Q: The target is a polymerase nucleotidyl transferase domain-containing protein from the Terrabacteria group.

Target sequence: MDPIVGDRLEEVAALCRAANIRRLDLFGSAALGTVDPETSDLDYVVDLGEYEPGVAMRYLRFAEALGTLFGRAVDLGTVPSIKDPTFKAEVDRTSRRIFGEQ

Starting antibody Fv: VH: EVQLQQSGAELVRPGASVKLSCTTSGFTLKDVFIHWVKQRPEQGLEWIGRLYPPDGYTKYDPKFQGKATITVDTSSNTAYLHLSSLTSEDTAVYYCDGRYILQDMDYWGPGTSVTVSS VL: DIVMTQSPSSLTVTTGEKVTMTCKSSQSLKGKFRRNYFVTWYQQKPGQSPKLLIYWASKRQSGVPDRFTGSGSGTDFTLSISGVQAEDLAVYYCQNNNGGIFTFGAGTKLELK

Co-folded model of the target and the binder:
């Protein structure tokens, strides 16, 4: 795991608890430790837990806060939003749990 | 009620430094992202940088690296903007903006006027 | 880096008219999974701090009148004011939050005729 994320896991966990996140996974270059400091986005898959009224707002607030925490753009997906089989295989291959139980 | 209070107007000479303050009331700094914004007379808004108080992590616009330093004293709920090597281009109003974590609101201070004159 | 380009630089209108101003980003704000349009519109009246009107491109802040409408996607974003009133005299700024990095447009000044 790239130190850009690895050095901040307590802050990520605090943000996840505040947003009532069930699980958060990191994938791609940050999970592999190959972040390009100039160009790489941070790629996450989130499990928001139960879909209650306001879940879309909770998603957007969490995505904005996560990007702000790291000072760089983030791409935040959910498992249902990953449709392309090639992309799904890449996510599965590189993914690493950073918050929540397996 | 959440408010940001900013330090008073500054009149300074070229080459000097100044330290501006931004104090929260109604919540603690650990709950916000703090941004600093510059506005020269009759001009638009320029983002200087931001701070996350719990870990002190900062990010600056490259234009302000070496000019501006953002710090925090969490025990007093106060964020600071330090400006060095002042020139006439630094004459502006400086705003602090607090964005509460996981809320859809931001809070702007009233601004601090800095005048750099010889 | 993202640049936000506002147009027009100023508008002169009479009360009751509809106005539209635009903000264009230098890159698409679309992400890999969802469109995360972290575009904010601010109103700044003379001598005052900026006031948030619209966030996430289209969500009106609490207490902002219905005559203010934000829209847009990709690179193109608009702020519309239906039935402009005297208290709407201000400079309007768009702003993008790209991972906690703020980029402001140059502003659109709204004046009454």
């Amino acid at each position: 795991m790239d130190p850009i994320v690895g050095d901040r896991l307590e802050e990520v966990a605090a943000l996840c608890r505040a947003a009532n996140i069930r699980r958060l996974d990191l994938f791609g270059s940050a999970a592999l430790g190959t972040v390009d400091p100039e160009t790489s986005d941070l790629d996450y898959v989130v499990d928001l837990g139960e879909y209650e009224p306001g879940v879309a707002m909770r998603y957007l607030r969490f995505a904005e806060a996560l990007g702000t925490l790291f000072g760089r753009a983030v791409d935040l997906g959910t498992v249902p939003s990953i449709k392309d089989p090639t992309f799904k295989a890449e996510v599965d291959r590189t993914s690493r749990r950073i918050f929540g139980e397996q | 009620e959440v408010q940001l209070q900013q330090s008073g107007a500054e009149l300074v000479r070229p080459g000097a430094s100044v330290k501006l303050s931004c104090t929260t009331s109604g919540f603690t700094l650990k709950d916000v992202f703090i941004h600093w914004v510059k506005q020269r007379p009759e001009q638009g808004l320029e983002w200087i940088g931001r701070l996350y108080p719990p870990d002190g992590y900062t990010k600056y616009d490259p234009k302000f690296q070496g000019k501006a330093t953002i710090t925090v004293d969490t025990s007093s709920n106060t964020a600071y903007l330090h400006l060095s090597s002042l020139t006439s281009e630094d004459t502006a109003v400086y705003y602090c903006d607090g964005r509460y974590i996981l809320q859809d609101m931001d809070y702007w201070g009233p601004g601090t006027s800095v005048t750099v004159s010889s | 880096d993202i640049v936000m380009t506002q147009s027009p630089s100023s508008l002169t209108v009479t009360t009751g008219e509809k106005v539209t101003m635009t903000c264009k980003s230098s890159q698409s704000l679309k992400g890999k999974f969802r469109r995360n349009y972290f575009v904010t519109w601010y109103q700044q009246k003379p001598g005052q701090s900026p006031k948030l009107l619209i966030y996430w491109a289209s969500k009106r802040q609490s207490g902002v009148p219905d005559r203010f409408t934000g829209s847009g996607s990709g690179t193109d974003f608009t702020l519309s004011i239906s039935g402009v009133q005297a208290e709407d005299l201000a400079v309007y700024y768009c702003q993008n939050n790209n991972g906690g990095i703020f980029t402001f447009g140059a502003g659109t000044k709204l004046e009454l005729k």

A: All structures and effects on binding here are computed, so they are plausible estimates rather than measurements.

Q: Numbering each chain sequentially, with H: for heavy, L: for light and no prefix for the target, what comes of changing H:tyrosine 52 to serine and L:phenylalanine 38 to lysine?

A: H:Tyr52 rests against Glu11 and Leu69, and L:Phe38 against Ala63 and Glu64. Computed binding drops sharply, with no reliable pose. Lost aromatic packing may be responsible, at either site or both.

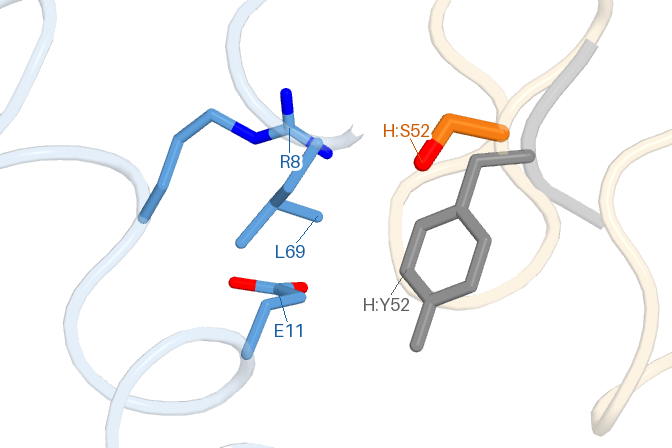
H:tyrosine 52 to serine near Glu11 and Leu69, overlaid on the earlier pose, with the old side chain gray, the new orange and target residues blue. In every panel, a dashed line is a polar contact in that particular model; the description keeps to bonds found in a majority of the models.

Q: What about L:glycine 100 to tyrosine?

A: This CDR-L3 glycine grazes Gly67 and Thr68. The variant scores far below the starting design, still the reference. Its placement is uncertain, but a ring may crowd the end of that target helix.

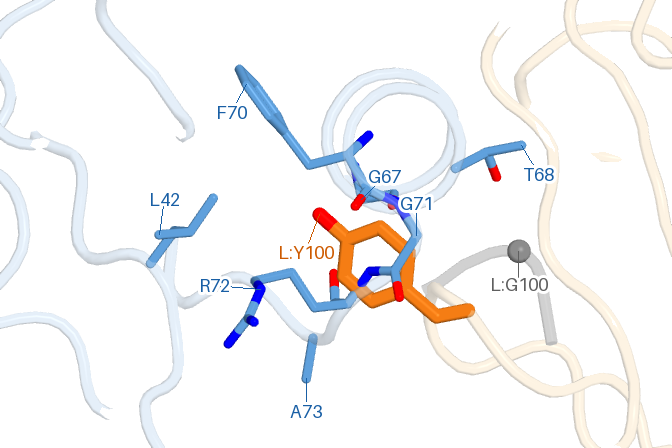
L:glycine 100 to tyrosine near Gly67 and Thr68, overlaid on the earlier pose.

Q: And L:glycine 100 to arginine, beside the same residues?

A: That is predicted to be very damaging too, again without a dependable pose. A flexible, charged chain fares as poorly as a ring, suggesting that glycine's small size or backbone freedom matters.

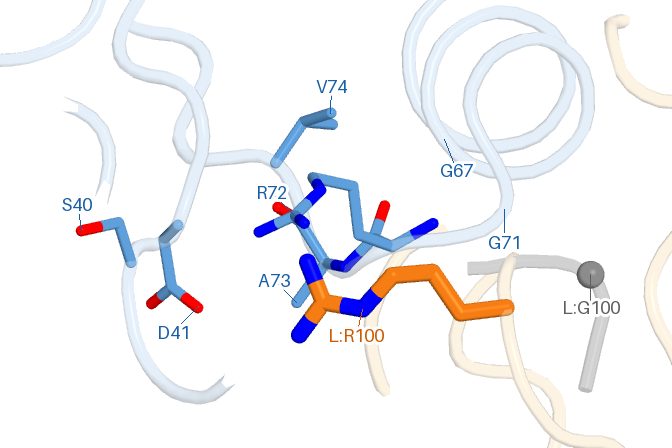
L:glycine 100 to arginine near Gly67 and Arg72, overlaid on the earlier pose.

Q: What happens on changing L:phenylalanine 33 to asparagine?

A: This CDR-L1 ring nestles among Phe27, Asp75, Leu76, Gly77, Ile82 and Phe87. Computed binding goes down. No clear pose emerges, but a small polar amide probably cannot cover this largely hydrophobic patch.

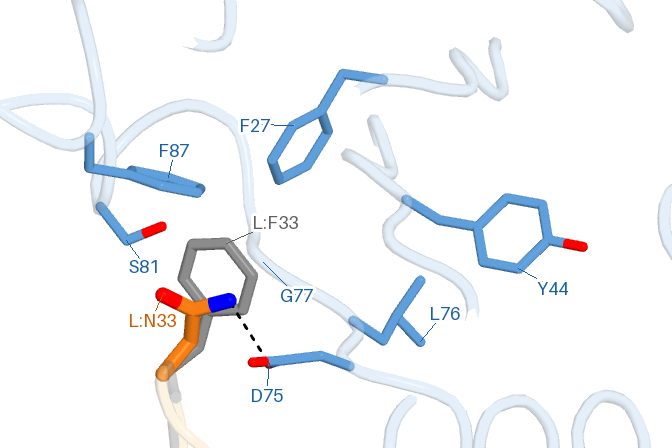
L:phenylalanine 33 to asparagine, with Phe27, Leu76 and Phe87.

Q: How about H:phenylalanine 33 to tyrosine with H:aspartate 55 to serine?

A: H:Phe33 contacts Ala65, Thr68 and Leu69, while H:Asp55 forms a salt bridge with Arg8 but lies against the similarly charged Glu11. The pair is predicted to be advantageous and becomes the reference. H:Tyr33 keeps only Thr68, H:Ser55 skims Glu11, and H:Tyr52 loses Leu69. Relief of charge repulsion may outweigh the lost contacts, though neither substitution is tested alone.

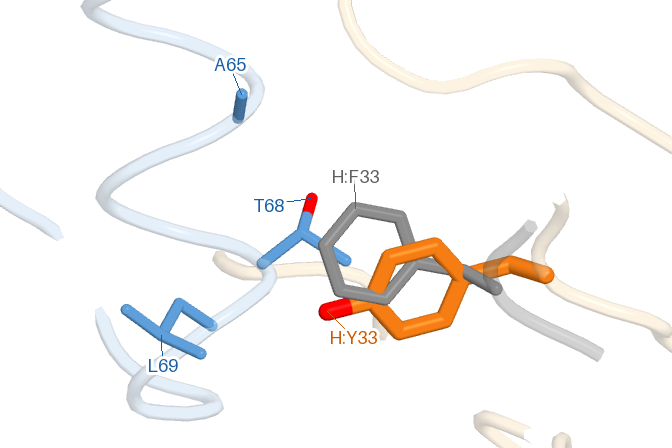
H:phenylalanine 33 to tyrosine, with Ala65, Thr68 and Leu69.

Q: On that background, what does L:glycine 100 to tryptophan do?

A: The glycine now just brushes Thr68. The variant scores below the reference. Tryptophan hardly engages Gly71 and Arg72, and despite some heavy-chain gains, packing on Leu15, Phe27 and Met57 is lost. Accommodating the bulk seems to shift the binder.

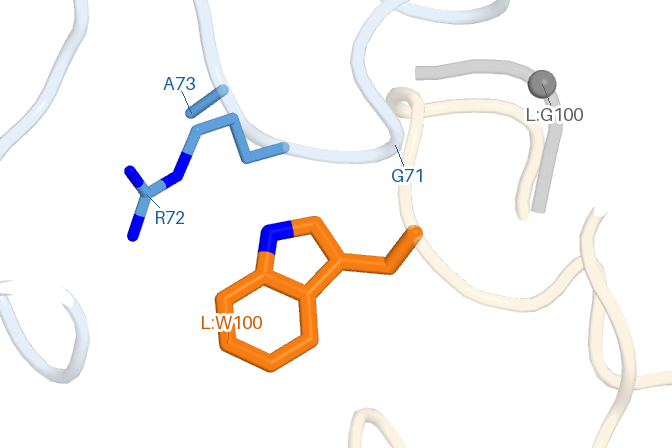
L:glycine 100 to tryptophan near Gly71 and Arg72, with the old binder overlaid on the new pose.

Q: What of H:leucine 102 to arginine with L:phenylalanine 38 to tryptophan?

A: The CDR-H3 leucine sits among the helical residues Leu15, Ala18, Ala19, Arg61 and Ala65, and L:Phe38 meets Ala63 and Glu64. The pair is predicted to destabilize the complex severely. There is no trustworthy pose, but charge in a mostly nonpolar pocket or an oversized ring could explain it.

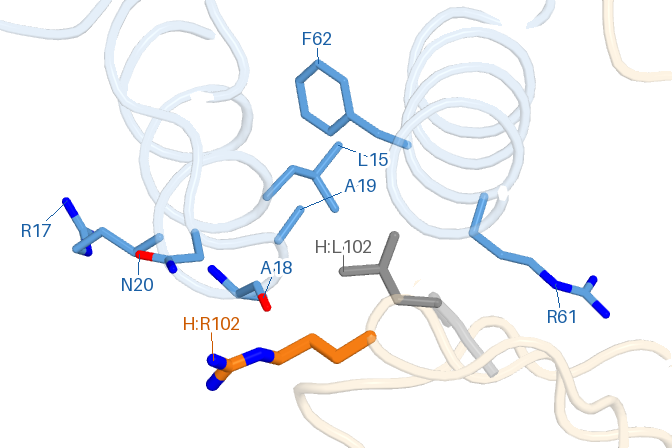
H:leucine 102 to arginine, with Leu15, Ala18 and Arg61.

Q: And H:leucine 102 to tyrosine with L:lysine 32 to isoleucine?

A: The leucine occupies that pocket, while L:Lys32 pairs with Asp43, lies against Asp75 and hydrogen-bonds to it through the backbone. Computed binding falls steeply. H:Tyr102 retains only Leu15 and Ala18, suggesting a poor fit. L:Ile32 keeps the backbone bond and reaches Phe87 but loses the salt bridge, so either change may contribute.

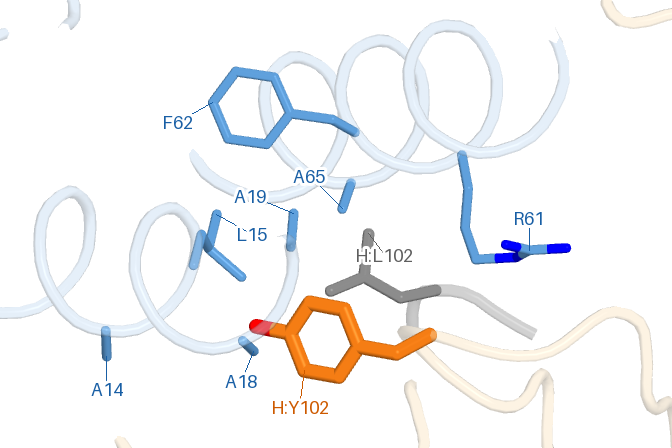
H:leucine 102 to tyrosine, with Leu15, Ala18 and Ala65.

Q: How does L:asparagine 98 to leucine fare?

A: The asparagine makes glancing contact with Ala73. Leucine is predicted to be tolerated, scoring about level, and is not carried forward. It settles against Ala73, apparently too small a gain to matter.

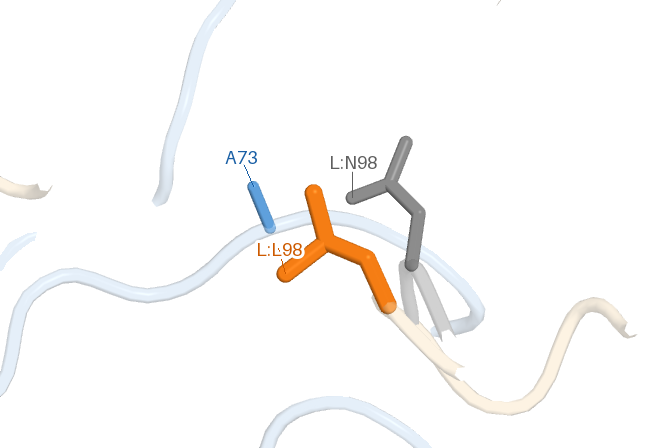
L:asparagine 98 to leucine beside Ala73.

Q: What follows from H:aspartate 104 to tyrosine?

A: The aspartate forms a salt bridge with Arg61. Replacing it is predicted to be damaging. Tyrosine contacts and hydrogen-bonds to Glu64, Ala65 trades H:Leu102 for H:Ile101, and L:Arg34 bonds to the Val74 backbone. These contacts probably do not repay the lost charge pair.

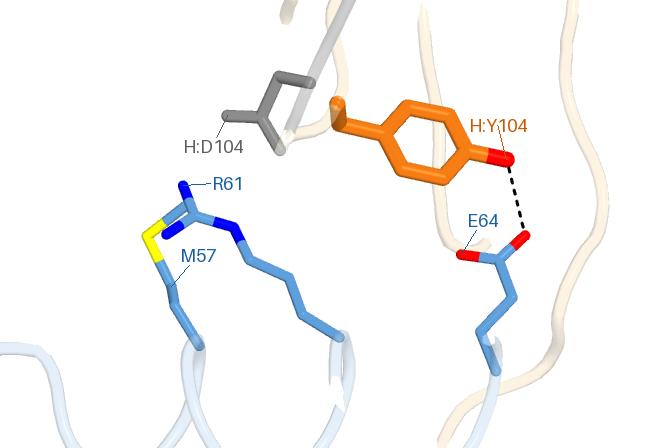
H:aspartate 104 to tyrosine, with Arg61 and Glu64.

Q: What about L:glycine 99 to alanine?

A: This glycine lightly touches Gly67, Thr68, Gly71 and Arg72. Computed binding goes down. Alanine sits more closely on Gly67, Gly71 and Arg72, and the heavy chain gains packing, so the contacts do not explain the decline. The loop may need glycine's flexibility.

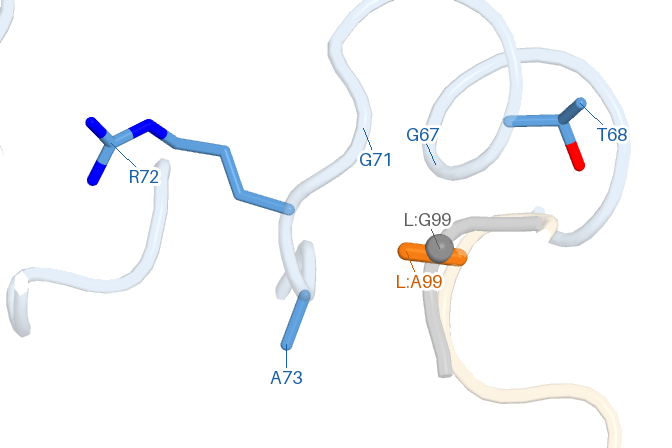
L:glycine 99 to alanine, with Gly67, Gly71 and Arg72.

Q: And L:glycine 31 to arginine?

A: This CDR-L1 glycine scarcely reaches Asp75. The variant scores above the reference and replaces it. Arginine forms salt bridges with Asp41 and Asp75, and H:Arg50 gains packing against Thr68. A long, positive side chain likely suits this acidic patch.

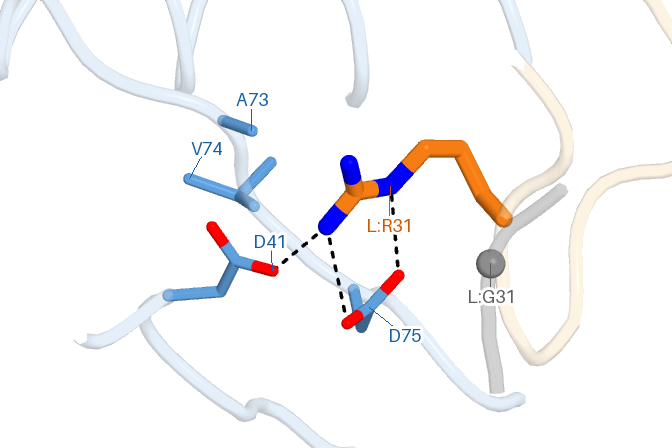
L:glycine 31 to arginine, with Asp41 and Asp75.

Q: From there, how does H:leucine 102 to tyrosine do alongside L:asparagine 36 to aspartate?

A: The leucine's pocket now includes Phe62, and L:Asn36 leans on Leu60. The pair is predicted to be strongly destabilizing. Tyrosine again holds only Leu15 and Ala18, although H:Tyr33 gains a bond to the Leu69 backbone. L:Asp36 stays on Leu60. Poor pocket fit is a recurring suspect, but charge beside Leu60 may also cost.

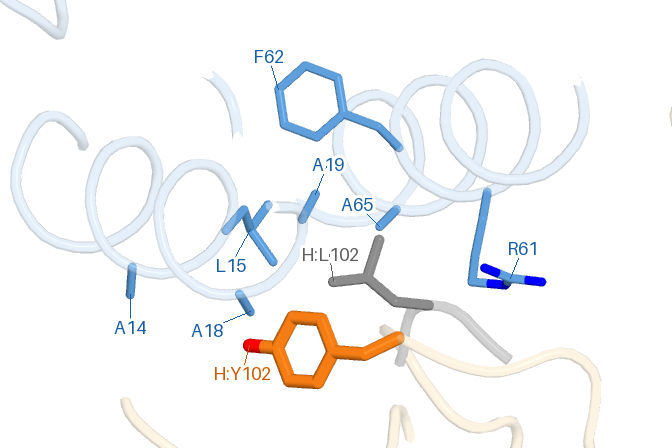
H:leucine 102 to tyrosine, with Leu15, Ala18 and Phe62.

Q: What does L:arginine 34 to valine do?

A: The arginine lies along Leu60. This variant scores far below the reference. Valine meets Tyr59 instead, and despite heavy-chain gains, L:Arg31 loses its Asp75 bridge and L:Phe33 loses Phe27. The short, branched residue may displace its CDR-L1 neighbors.

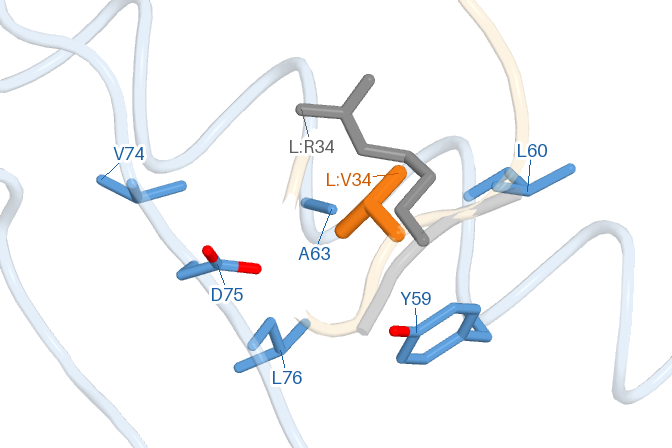
L:arginine 34 to valine, with Tyr59, Leu60 and Asp75.

Q: And L:arginine 34 to lysine with H:tyrosine 57 to phenylalanine?

A: The arginine contacts Leu60, and H:Tyr57 grazes Arg8. Computed binding declines. H:Phe57 rests on Arg8, lysine moves to Tyr59, and L:Asn36 gains packing and a hydrogen bond there. Positive charge alone may not replace arginine, though the lost tyrosine hydroxyl could also matter.

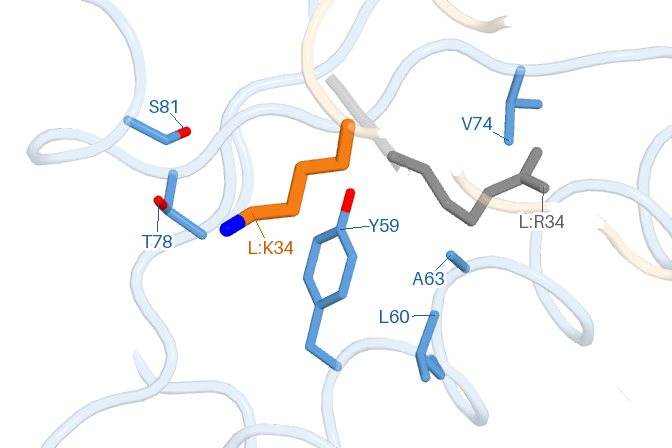
L:arginine 34 to lysine, with Tyr59 and Leu60.

Q: How about H:serine 55 to leucine with H:isoleucine 101 to leucine?

A: Both make faint contacts, the serine with Glu11 and the isoleucine with Leu15 and Ala65. Computed binding is essentially unchanged, and the reference stays. H:Leu55 meets Glu11, H:Leu101 meets Ala65 and Thr68, and H:Tyr33 bonds to the Thr68 backbone, all with little apparent net benefit.

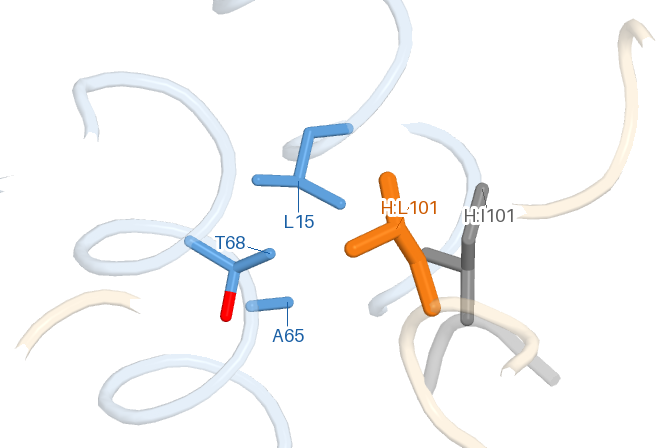
H:isoleucine 101 to leucine, with Leu15, Ala65 and Thr68.

Q: What happens with L:lysine 32 to arginine?

A: The lysine bridges to Asp43 and makes its backbone bond and packing with Asp75. The substitution is predicted to be tolerated, without displacing the reference. Arginine gives up those contacts to lie against Phe87, so that packing may compensate, or the bridge may be dispensable.

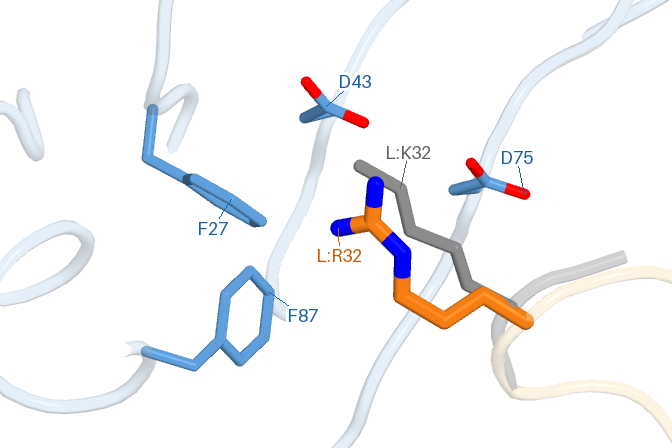
L:lysine 32 to arginine, with Asp43, Asp75 and Phe87.

Q: Which design comes out best overall?

A: It combines H:phenylalanine 33 to tyrosine, H:aspartate 55 to serine and L:glycine 31 to arginine. It scores far above the start, with a confidently predicted interface.

Final sequence: VH: EVQLQQSGAELVRPGASVKLSCTTSGFTLKDVYIHWVKQRPEQGLEWIGRLYPPSGYTKYDPKFQGKATITVDTSSNTAYLHLSSLTSEDTAVYYCDGRYILQDMDYWGPGTSVTVSS VL: DIVMTQSPSSLTVTTGEKVTMTCKSSQSLKRKFRRNYFVTWYQQKPGQSPKLLIYWASKRQSGVPDRFTGSGSGTDFTLSISGVQAEDLAVYYCQNNNGGIFTFGAGTKLELK

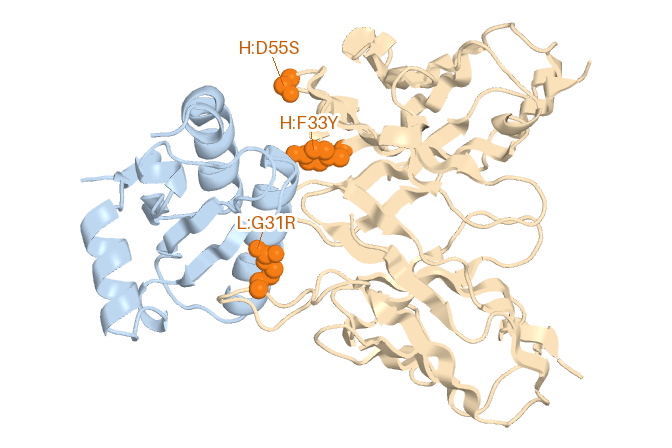
The final complex, with the target pale blue, the binder pale orange and the substituted side chains as orange spheres.

Q: What does this target want from a binder?

A: The predictions favor hydrophobic anchors of the right shape: H:Leu102 between the helices bearing Leu15 and Ala65, and L:Phe33 against Phe27, Leu76 and Phe87. They also favor complementary charges, with L:Arg31 reaching Asp41 and Asp75, H:Asp104 meeting Arg61, and lysine or arginine at L:32. Around these, the modelled interface has L:Arg34 on Leu60, L:Phe38 against Ala63 and Glu64, L:Trp56 and L:Asn97 hydrogen-bonding to Glu64, and H:Tyr33 and H:Arg50 on Thr68.

They argue against replacing L:Gly99 or L:Gly100, shortening L:Arg34 or putting a small polar residue at L:33. Less certainly, since the evidence comes from paired substitutions, they favor a neutral H:55 beside Glu11, keeping L:Phe38, and avoiding charge or extra bulk at H:102.